# Side-chain swaps in an antibody Fv modelled against a Caulobacter DUF11 protein

Target, a DUF11 domain-containing protein from an unclassified Caulobacter (possibly one domain of it): MGLVIGAPFGWLAKPPPKIIKPTTVRAAVGLPVEVSRGFPQGEEIIFTVRVRNKTPRVFASVEASCAFVDVTGAVLGSGSQSWSAVGLDQTVVGTIRAPALLGTTKAECQARGE

Starting Fv: VH: QVQLQESGAELVRPGASVKLSCKASGYTFTDYAMNWVKQRPGQGLEWIGNIIVEDGKTNYNQKFKDKATLTVDKSSNTAYIQLSSPTSEDSAVYYCTRYRFSGSYWGQGTTLTVSA VL: DIQLTQSPALMSASPGEKVTMTCSASSSVYAVYWYQQKPRSSPKPWIYLSSNLASGVPARFSGSGSGTSYSLTISSMEAEDAATYYCQQRSRGLTTFGGGTKLELK

Predicted starting complex, target first:
């Protein structure tokens, strides 16, 4: 349960179609992301994703988006993880799961906060 | 600071086998495949194939499987393409390229000219 | 084998015009990559995973699509956008390039 702080709201869920009050939206910012080696578990390969907010912003949402790749760099699938209300110096951690039968050897990720 | 440094331009006669090189730096060479791409003057990009550096296994575009042989030398971080029995159709720029999540790294290209 | 067909092969646009070019796959692919190439230069990564701009690419560029149909759009043509654009797919370690769209300044 993250701290609910931030000038703009509205990014944990997809925006509702009804816009009654304007919301100030800050530009999305790229954030460094760390991703683990894959860990086989049953019929899945599990990757740990870690993002630390080292910026002076509080983000209403942070999303890590990952491509599952084989050794040739072919994209076999994708996954994402998101977090809400990410404060200064806060580290958020999650997992992304790939089916083992895909042939995934690693996950390559990027993160954005808004 | 990933760099792919390709060998210099080559001029060869038809039938004289040729081997082009691509020296990689700035990353762990054995963690990735190396791809080769052909581009004839004024033409588009054609994927020739790749080599999985760790085990030497190759995948070829069917068009090139009897023309190109891909190899690596792990000790020198160098990938090679050898072209058998070159003809004028093989005159082109040859690129090595390594893929990444957000695109790819490309060598500067090696121009091969096969002249009678 | 997956074939990529780019359309049009050649097009012109005046400064300020909206430009759209397409990349069609013979069977469904996971995503496409787009490259910009100018004469005597290596291809430059331009758009990755169908819709994400590579580093340094101006915001007037965008990419979209899924399955067998993909596009690259320039919201307002600039002179430096004149180049040849290639789409690429990377399914199962086999790479295919489209034939290219040459974009000229009118």
């Amino acid at each position: 349960m993250g701290l609910v702080i931030g000038a703009p709201f509205g990014w944990l869920a997809k925006p509702p179609p009804k816009i009654i009050k304007p919301t100030t939206v800050r530009a999305a910012v790229g954030l460094p992301v760390e991703v683990s080696r894959g860990f086989p578990q049953g019929e899945e390969i599990i990757f740990t994703v870690r993002v630390r907010n080292k910026t002076p912003r509080v983000f209403a949402s942070v999303e890590a988006s990952c491509a599952f790749v084989d050794v040739t760099g072919a994209v076999l699938g994708s996954g994402s993880q998101s977090w809400s209300a990410v404060g200064l110096d806060q580290t958020v951690v999650g997992t992304i799961r790939a089916p083992a039968l895909l042939g995934t050897t690693k996950a390559e990720c990027q993160a954005r906060g808004e | 600071q990933v760099q792919l440094q390709e060998s210099g331009a080559e001029l060869v006669r038809p039938g004289a086998s040729v081997k082009l090189s691509c020296k990689a730096s700035g990353y762990t060479f054995t963690d990735y495949a190396m791809n080769w791409v052909k581009q004839r003057p004024g033409q588009g990009l054609e994927w020739i194939g790749n080599i999985i550096v760790e085990d030497g296994k190759t995948n070829y575009n069917q068009k090139f499987k009897d023309k190109a042989t891909l190899t690596v030398d792990k000790s020198s971080n160098t990938a090679y393409i050898q072209l058998s029995s070159p003809t004028s159709e093989d005159s082109a720029v040859y690129y090595c390229t390594r893929y990444r999540f957000s695109g790819s790294y490309w060598g500067q290209g090696t121009t091969l000219t096969v002249s009678a | 084998d997956i074939q990529l067909t780019q359309s049009p092969a050649l097009m012109s646009a005046s400064p300020g015009e909206k430009v759209t070019m397409t990349c069609s796959a013979s069977s469904s692919v996971y995503a496409v990559y787009w490259y910009q190439q100018k004469p005597r230069s290596s291809p430059k990564p331009w758009i990755y995973l169908s819709s994400n701009l590579a580093s340094g690419v101006p915001a007037r560029f965008s990419g979209s699509g899924s399955g067998t149909s993909y596009s690259l759009t320039i919201s307002s043509m600039e002179a430096e956008d004149a180049a040849t654009y290639y789409c690429q797919q990377r399914s199962r370690g086999l790479t295919t390039f489209g034939g290219g769209t040459k974009l000229e300044l009118k």

## The site

The site comprises the target's V71–V75 loop and strand residues including A67, L76–S78 and K106, E108, C109 and Q110. All structures and outcomes here are computed predictions, with no binding measured. H: and L: mark the binder's heavy and light chains, each numbered sequentially, and unprefixed residues belong to the target.

In the starting model, H:F101 lies against A67, E108 and Q110, and its backbone hydrogen-bonds to E108. H:A33 and H:I52 rest on T72. L:Y30 covers V75 and G77 and hydrogen-bonds to S78, L:L49 meets V75, and the framework residue L:Y48 hydrogen-bonds to Q110. Each variant is built on the running best, and its swaps are carried forward only if it improves on that design.

## The rim along T72–S78

The first variant combines H:Y32N, L:Y33N and L:R92S. The old residues only graze the target: H:Y32 at K106 and E108, L:Y33 at V75, and L:R92 at D70, A74 and L76. Recognition of the target is predicted to be poorer. No reliable pose emerges, so the contacts cannot say which of these smaller polar replacements is responsible.

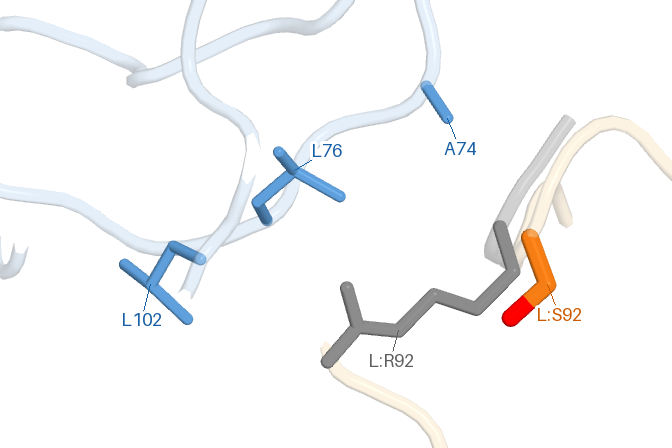
L:R92S near A74, L76 and L102, overlaid on the earlier pose, with the old side chain gray, the new one orange and target residues blue. Dashes in these pictures mark polar contacts in a single prediction; the text follows the consensus of the predictions, so the two can differ.

L:Y30Q replaces the tyrosine that covers V75 and G77 and bonds to S78. It comes with L:R90W and L:G93H, at CDR-L3 positions that brush A74 and its neighbours. With these swaps, modelled contact with the target weakens, and the placement is uncertain. Glutamine lacks a flat ring to lay over a glycine, and the other swaps add bulk, so either change could contribute.

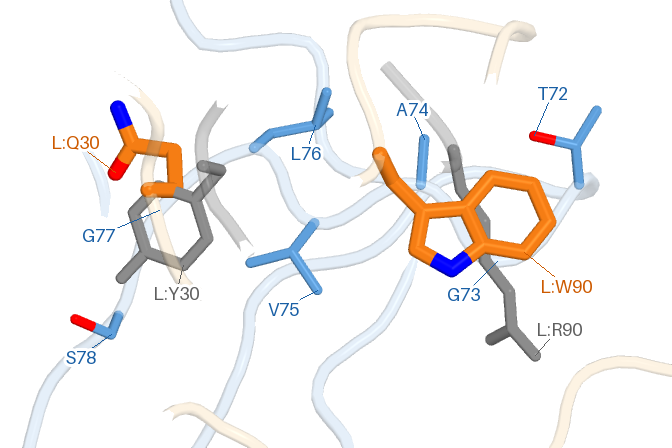
L:Y30Q and L:R90W beside target residues T72–S78.

H:Y99F removes the hydroxyl from a CDR-H3 tyrosine that lightly touches T72 and G73. The change is predicted to be roughly neutral, and the starting design stays. The hydroxyl seems dispensable, although the lack of a dependable pose makes this tentative.

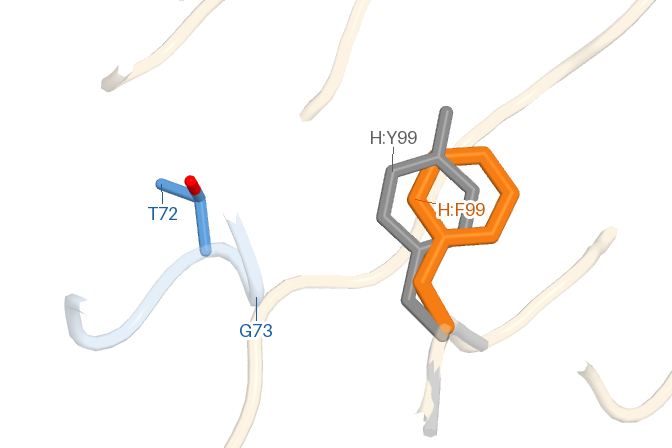
H:Y99F near T72 and G73, overlaid on the earlier pose.

L:R90P alters an arginine that skims A74 and V75. Affinity is estimated to be lower than that of the running best, and the model does not settle on a pose. Proline constrains the backbone and removes its amide hydrogen, which may distort CDR-L3, though the missing arginine could also matter.

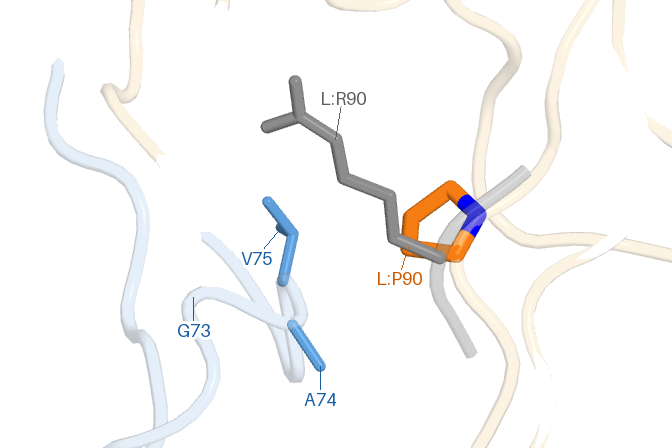
L:R90P near G73, A74 and V75, overlaid on the earlier pose.

The next variant joins H:Y99D, L:S91G and L:R92Y. The old residues make only glancing contact, H:Y99 with T72 and G73, L:S91 with A74, and L:R92 with D70, A74 and L76. The result is a predicted loss of affinity, with no trustworthy pose. An acid in place of a ring, or a more flexible CDR-L3, might be at fault.

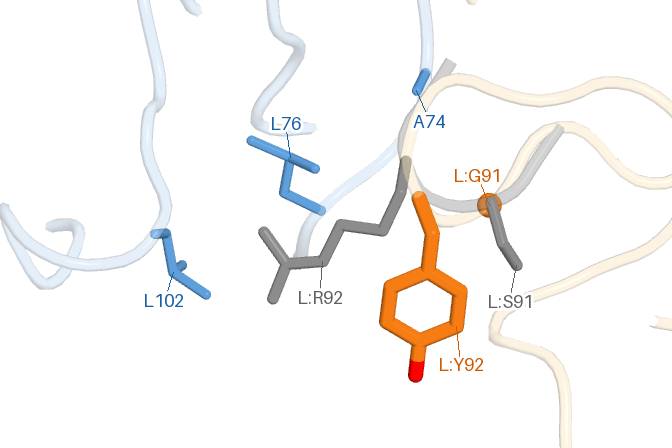
L:R92Y and L:S91G near A74, L76 and L102, overlaid on the earlier pose.

## The L76 and Q110 edges

L:Y33I, L:Y48S and L:R92I together replace the tyrosine near V75, the tyrosine bonded to Q110 and the arginine that brushes D70, A74 and L76. Predicted recognition is better, and this variant becomes the running best. The pose shifts: L:I92 packs against L76, while L:I33 and L:S48 have no lasting target contact. H:Y32 now rests on K106, L:L49 meets S78, and the L:L53 backbone bonds to Q110. The gain may come from this repositioning, and no single swap can be credited.

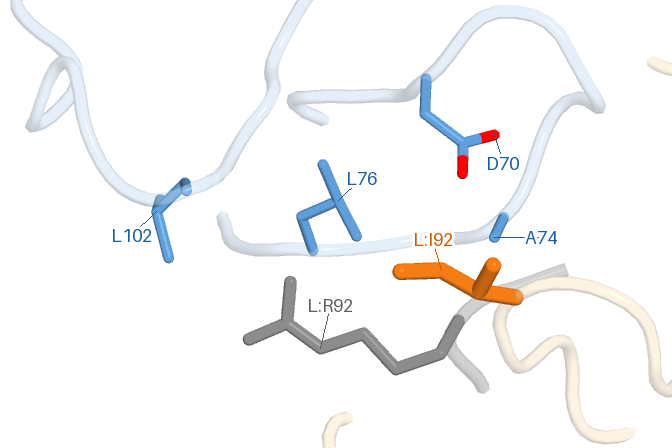
L:R92I with D70, A74, L76 and L102.

H:S102N changes a serine that just reaches Q110, while L:I33Y and L:S48Y restore tyrosines at positions currently without steady contact. Contact with the target is expected to strengthen greatly, making this the running best, which differs from the start by H:S102N and L:R92I.

H:N102 and L:Y48 both hydrogen-bond to Q110, the H:R100 residue bonds to the C109 backbone, and L:L49 returns to V75. H:Y99 gives up packing against G73, as does H:F101 against S65 and C66. Asparagine reaches farther than serine, and its amide can both donate and accept hydrogen bonds, which plausibly suits a glutamine partner. The restored tyrosines may contribute too.

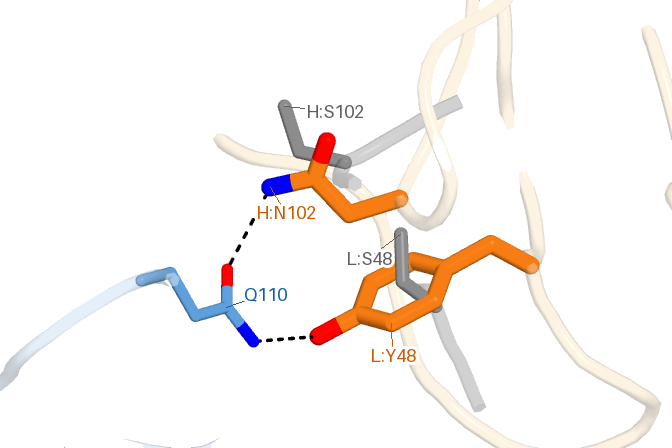
H:S102N and L:S48Y beside Q110.

## The heavy chain over V71, T72 and K106

H:Y32R replaces the ring lying against K106. It is joined by L:Y33V, at a light contact with V75, and L:R90L, at one with G73 and A74. This is predicted to be a much worse binder, and its pose is unresolved. Arginine beside a lysine could be repelled, but the light-chain swaps may be equally responsible.

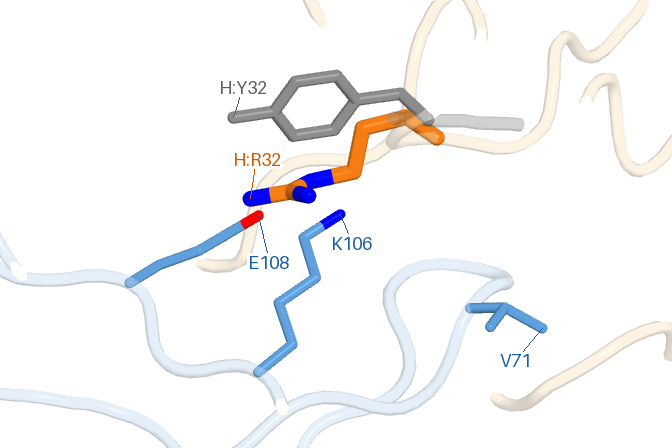
H:Y32R near V71, K106 and E108, overlaid on the earlier pose.

H:A33S, H:R100G and L:S91N change, respectively, the alanine on T72, the arginine bonded to the C109 backbone and a serine grazing T72 and A74. Estimated affinity is far below that of the running best. No credible pose is available, but glycine may loosen CDR-H3 where it meets the target strand, and serine makes a snug contact more polar.

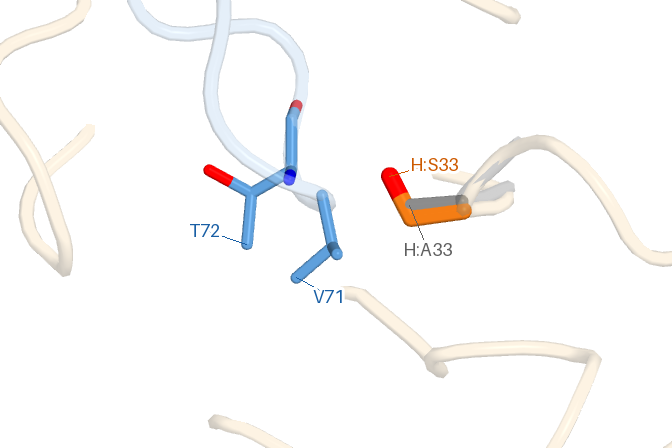
H:A33S near V71 and T72, overlaid on the earlier pose.

Another variant combines H:I52L, H:F101W and L:I92R. H:I52 sits on V71 and T72, H:F101 lies across A67 and E108–Q110, and L:I92 meets L76. Predicted affinity falls sharply, and the model cannot place the Fv with confidence. Tryptophan may be too large for the space that phenylalanine fills, though its effect is not isolated.

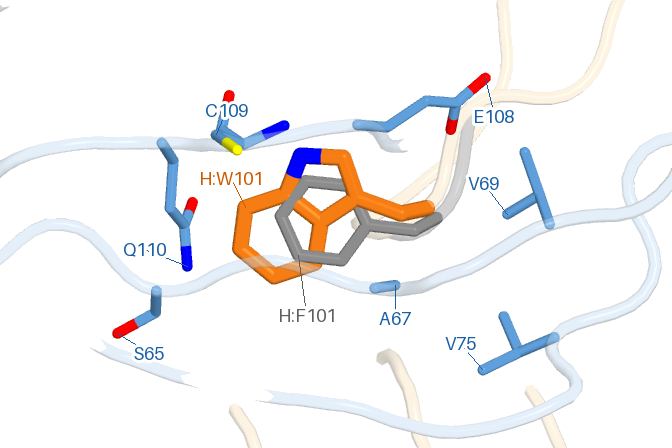
H:F101W near A67, V75 and E108–Q110, overlaid on the earlier pose.

H:I52L and L:I92R, at the same V71/T72 and L76 contacts, are next combined with H:Y99P, where tyrosine brushes T72 and E108. Modelled recognition is much poorer. H:L52 keeps V71 but loses T72, H:P99 packs against T72 and G73, and L:R92 has no stable contact. H:A33 trades its T72 packing for a backbone bond to V71, and H:D31 trades its backbone bond to K106 for packing and a salt bridge. The new contacts may reflect a less favorable seating of the target loop.

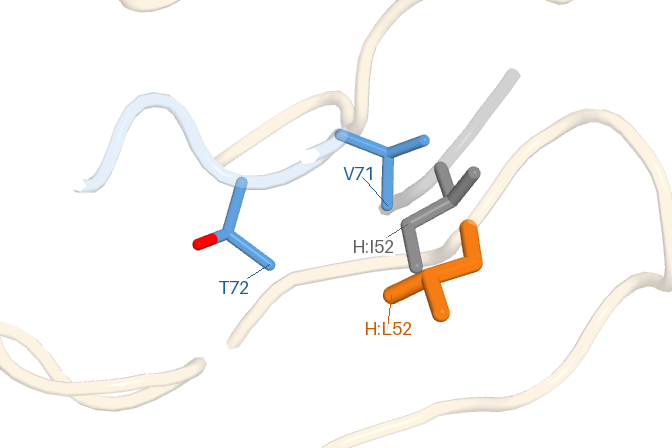
H:I52L beside V71 and T72.

## CDR-H3, CDR-L3 and their neighbours

H:N50H and H:Y99S alter residues at the fringe of T72, with H:Y99 also near E108, while L:I92H replaces the isoleucine on L76. Contact with the target is predicted to weaken markedly. The pose moves, H:H50 settles against T72, and H:I52 loses that contact. H:R100 gains packing against E108, H:S99 only skims T72 and G73, and L:H92 has no steady partner. The larger residue at H:50 may displace the loop, or the lost H:99 ring may have supported it.

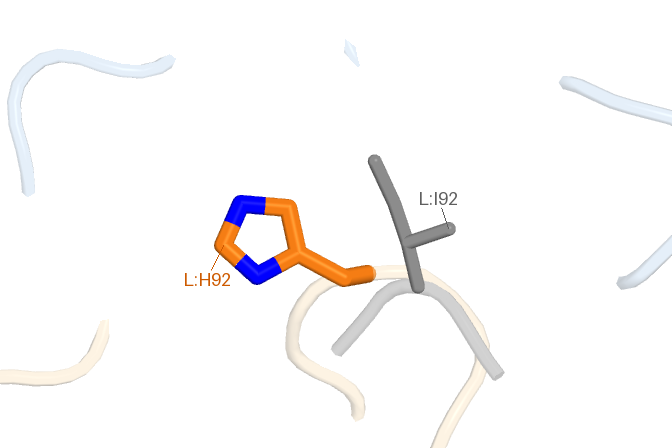
L:I92H, with the old binder overlaid on the new pose and no target residue close enough to draw.

H:Y99P, H:N102T and L:I92R replace the tyrosine near T72 and E108, the asparagine bonded to Q110 and the isoleucine on L76. The prediction is a much worse binder. H:T102 hardly reaches Q110, H:R100 loses its bond to C109, and L:R92 makes no lasting contact. H:P99 meets T72 and G73, and new bonds link H:D31 to K106, H:Y32 to E108 and H:A33 to V71. These apparently fail to compensate, perhaps because threonine is too short to hold Q110.

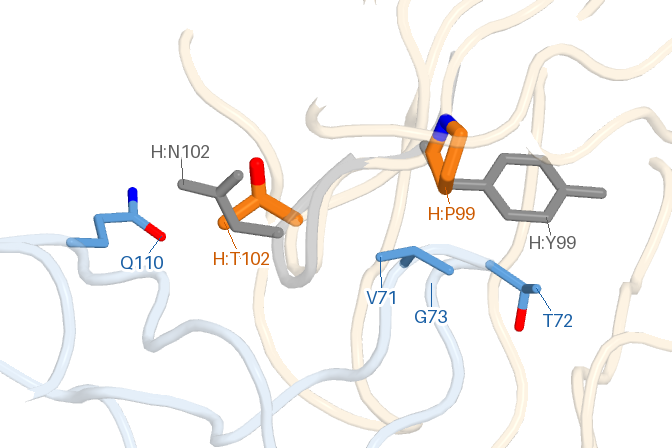
H:Y99P and H:N102T near V71–G73 and Q110, with the old binder overlaid on the new pose.

H:I52L, H:F101I and H:N102R change the contact with V71 and T72, the ring across A67 and E108–Q110, and the amide bonded to Q110. Affinity is estimated to be far lower than that of the running best, with no convincing pose. Branched isoleucine may cover the strands poorly, and arginine may overshoot Q110.

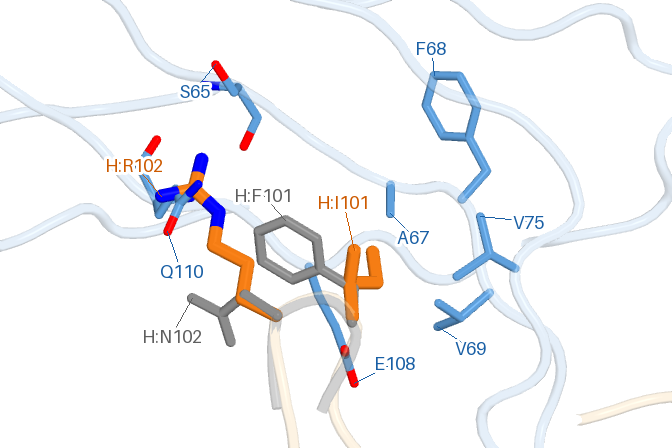
H:F101I and H:N102R near A67, V69, E108 and Q110, overlaid on the earlier pose.

H:Y32H, H:Y99N and H:N102S replace the ring on K106, the ring near T72 and E108, and the partner of Q110. A large loss of affinity is predicted. H:H32 only grazes V71 and K106, H:S102 only grazes Q110, and the H:D31–K106 and H:R100–C109 bonds disappear. H:N99 bonds to the T72 backbone, L:Y30 gains G77, and L:R90 forms a backbone bond with V75. As in the threonine variant, the Q110 and C109 bonds vanish together, suggesting that H:N102 helps hold CDR-H3 against this strand.

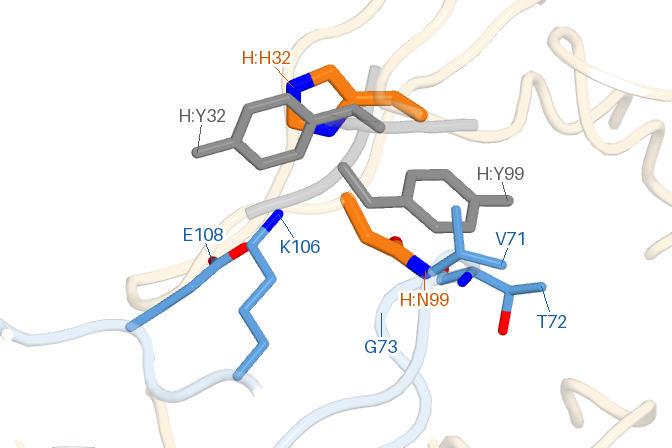
H:Y32H and H:Y99N near V71–G73, K106 and E108.

L:I92R alone restores arginine where isoleucine packs against L76. Recognition is predicted to be better, and the variant becomes the running best. L:R92 has no steady target contact, so the contacts do not explain the gain, although an exposed position may simply suit a charged residue. The losses in earlier variants containing L:I92R therefore probably arise from their heavy-chain swaps.

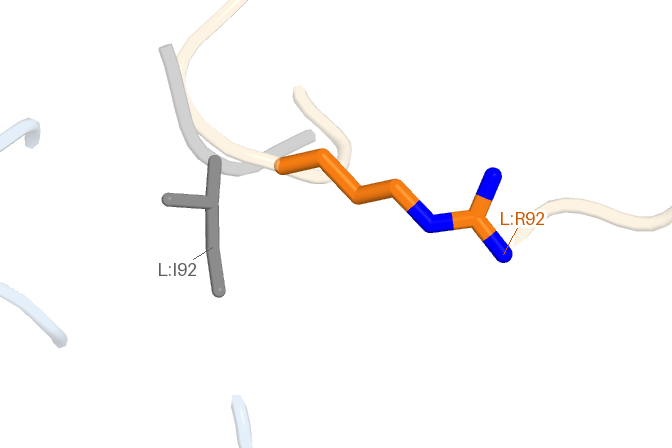
L:I92R, with the old binder overlaid on the new pose and no target residue close enough to draw.

## The complete interface

This last variant is the best design overall: VH: QVQLQESGAELVRPGASVKLSCKASGYTFTDYAMNWVKQRPGQGLEWIGNIIVEDGKTNYNQKFKDKATLTVDKSSNTAYIQLSSPTSEDSAVYYCTRYRFNGSYWGQGTTLTVSA VL: DIQLTQSPALMSASPGEKVTMTCSASSSVYAVYWYQQKPRSSPKPWIYLSSNLASGVPARFSGSGSGTSYSLTISSMEAEDAATYYCQQRSRGLTTFGGGTKLELK

It differs from the start only by H:S102N, which therefore accounts for its much better predicted binding. Its interface is modelled with confidence.

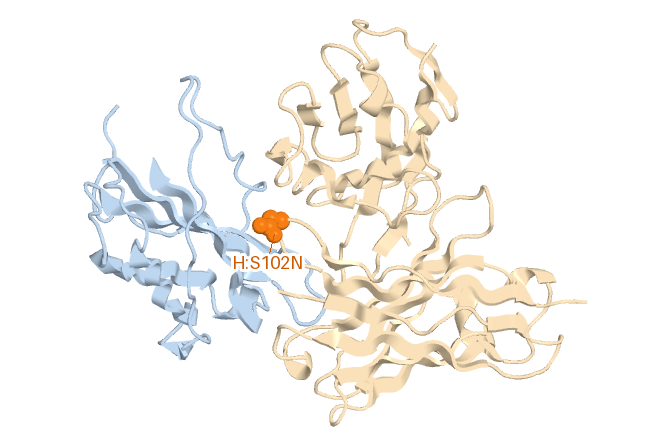
The final complex, with the target pale blue, the binder pale orange and the side chain that differs from the start as orange spheres.

The predictions favor a binder that grips the K106–Q110 strand. The clearest preference is for asparagine at H:102, which bonds to Q110 alongside L:Y48. Next to it, H:F101 lays a phenyl ring across A67 and E108–Q110 and bonds through its backbone to E108, while H:R100 bonds to the C109 backbone. H:Y32 and the H:D31 backbone hold K106.

On the V71–L76 stretch, the favored design uses nonpolar surfaces: small H:A33 on T72, branched H:I52 on V71, L:L49 on V75, and aromatic L:Y30 on V75 and L76. Arginine is preferred to isoleucine at L:92, despite giving up packing against L76.

The predictions disfavor proline at L:90 and serine at H:102. They also caution against other replacements at H:100–H:102, non-aromatic residues at H:99, leucine at H:52 and the loss of tyrosine at H:32 or L:30, although these appear only in combined swaps.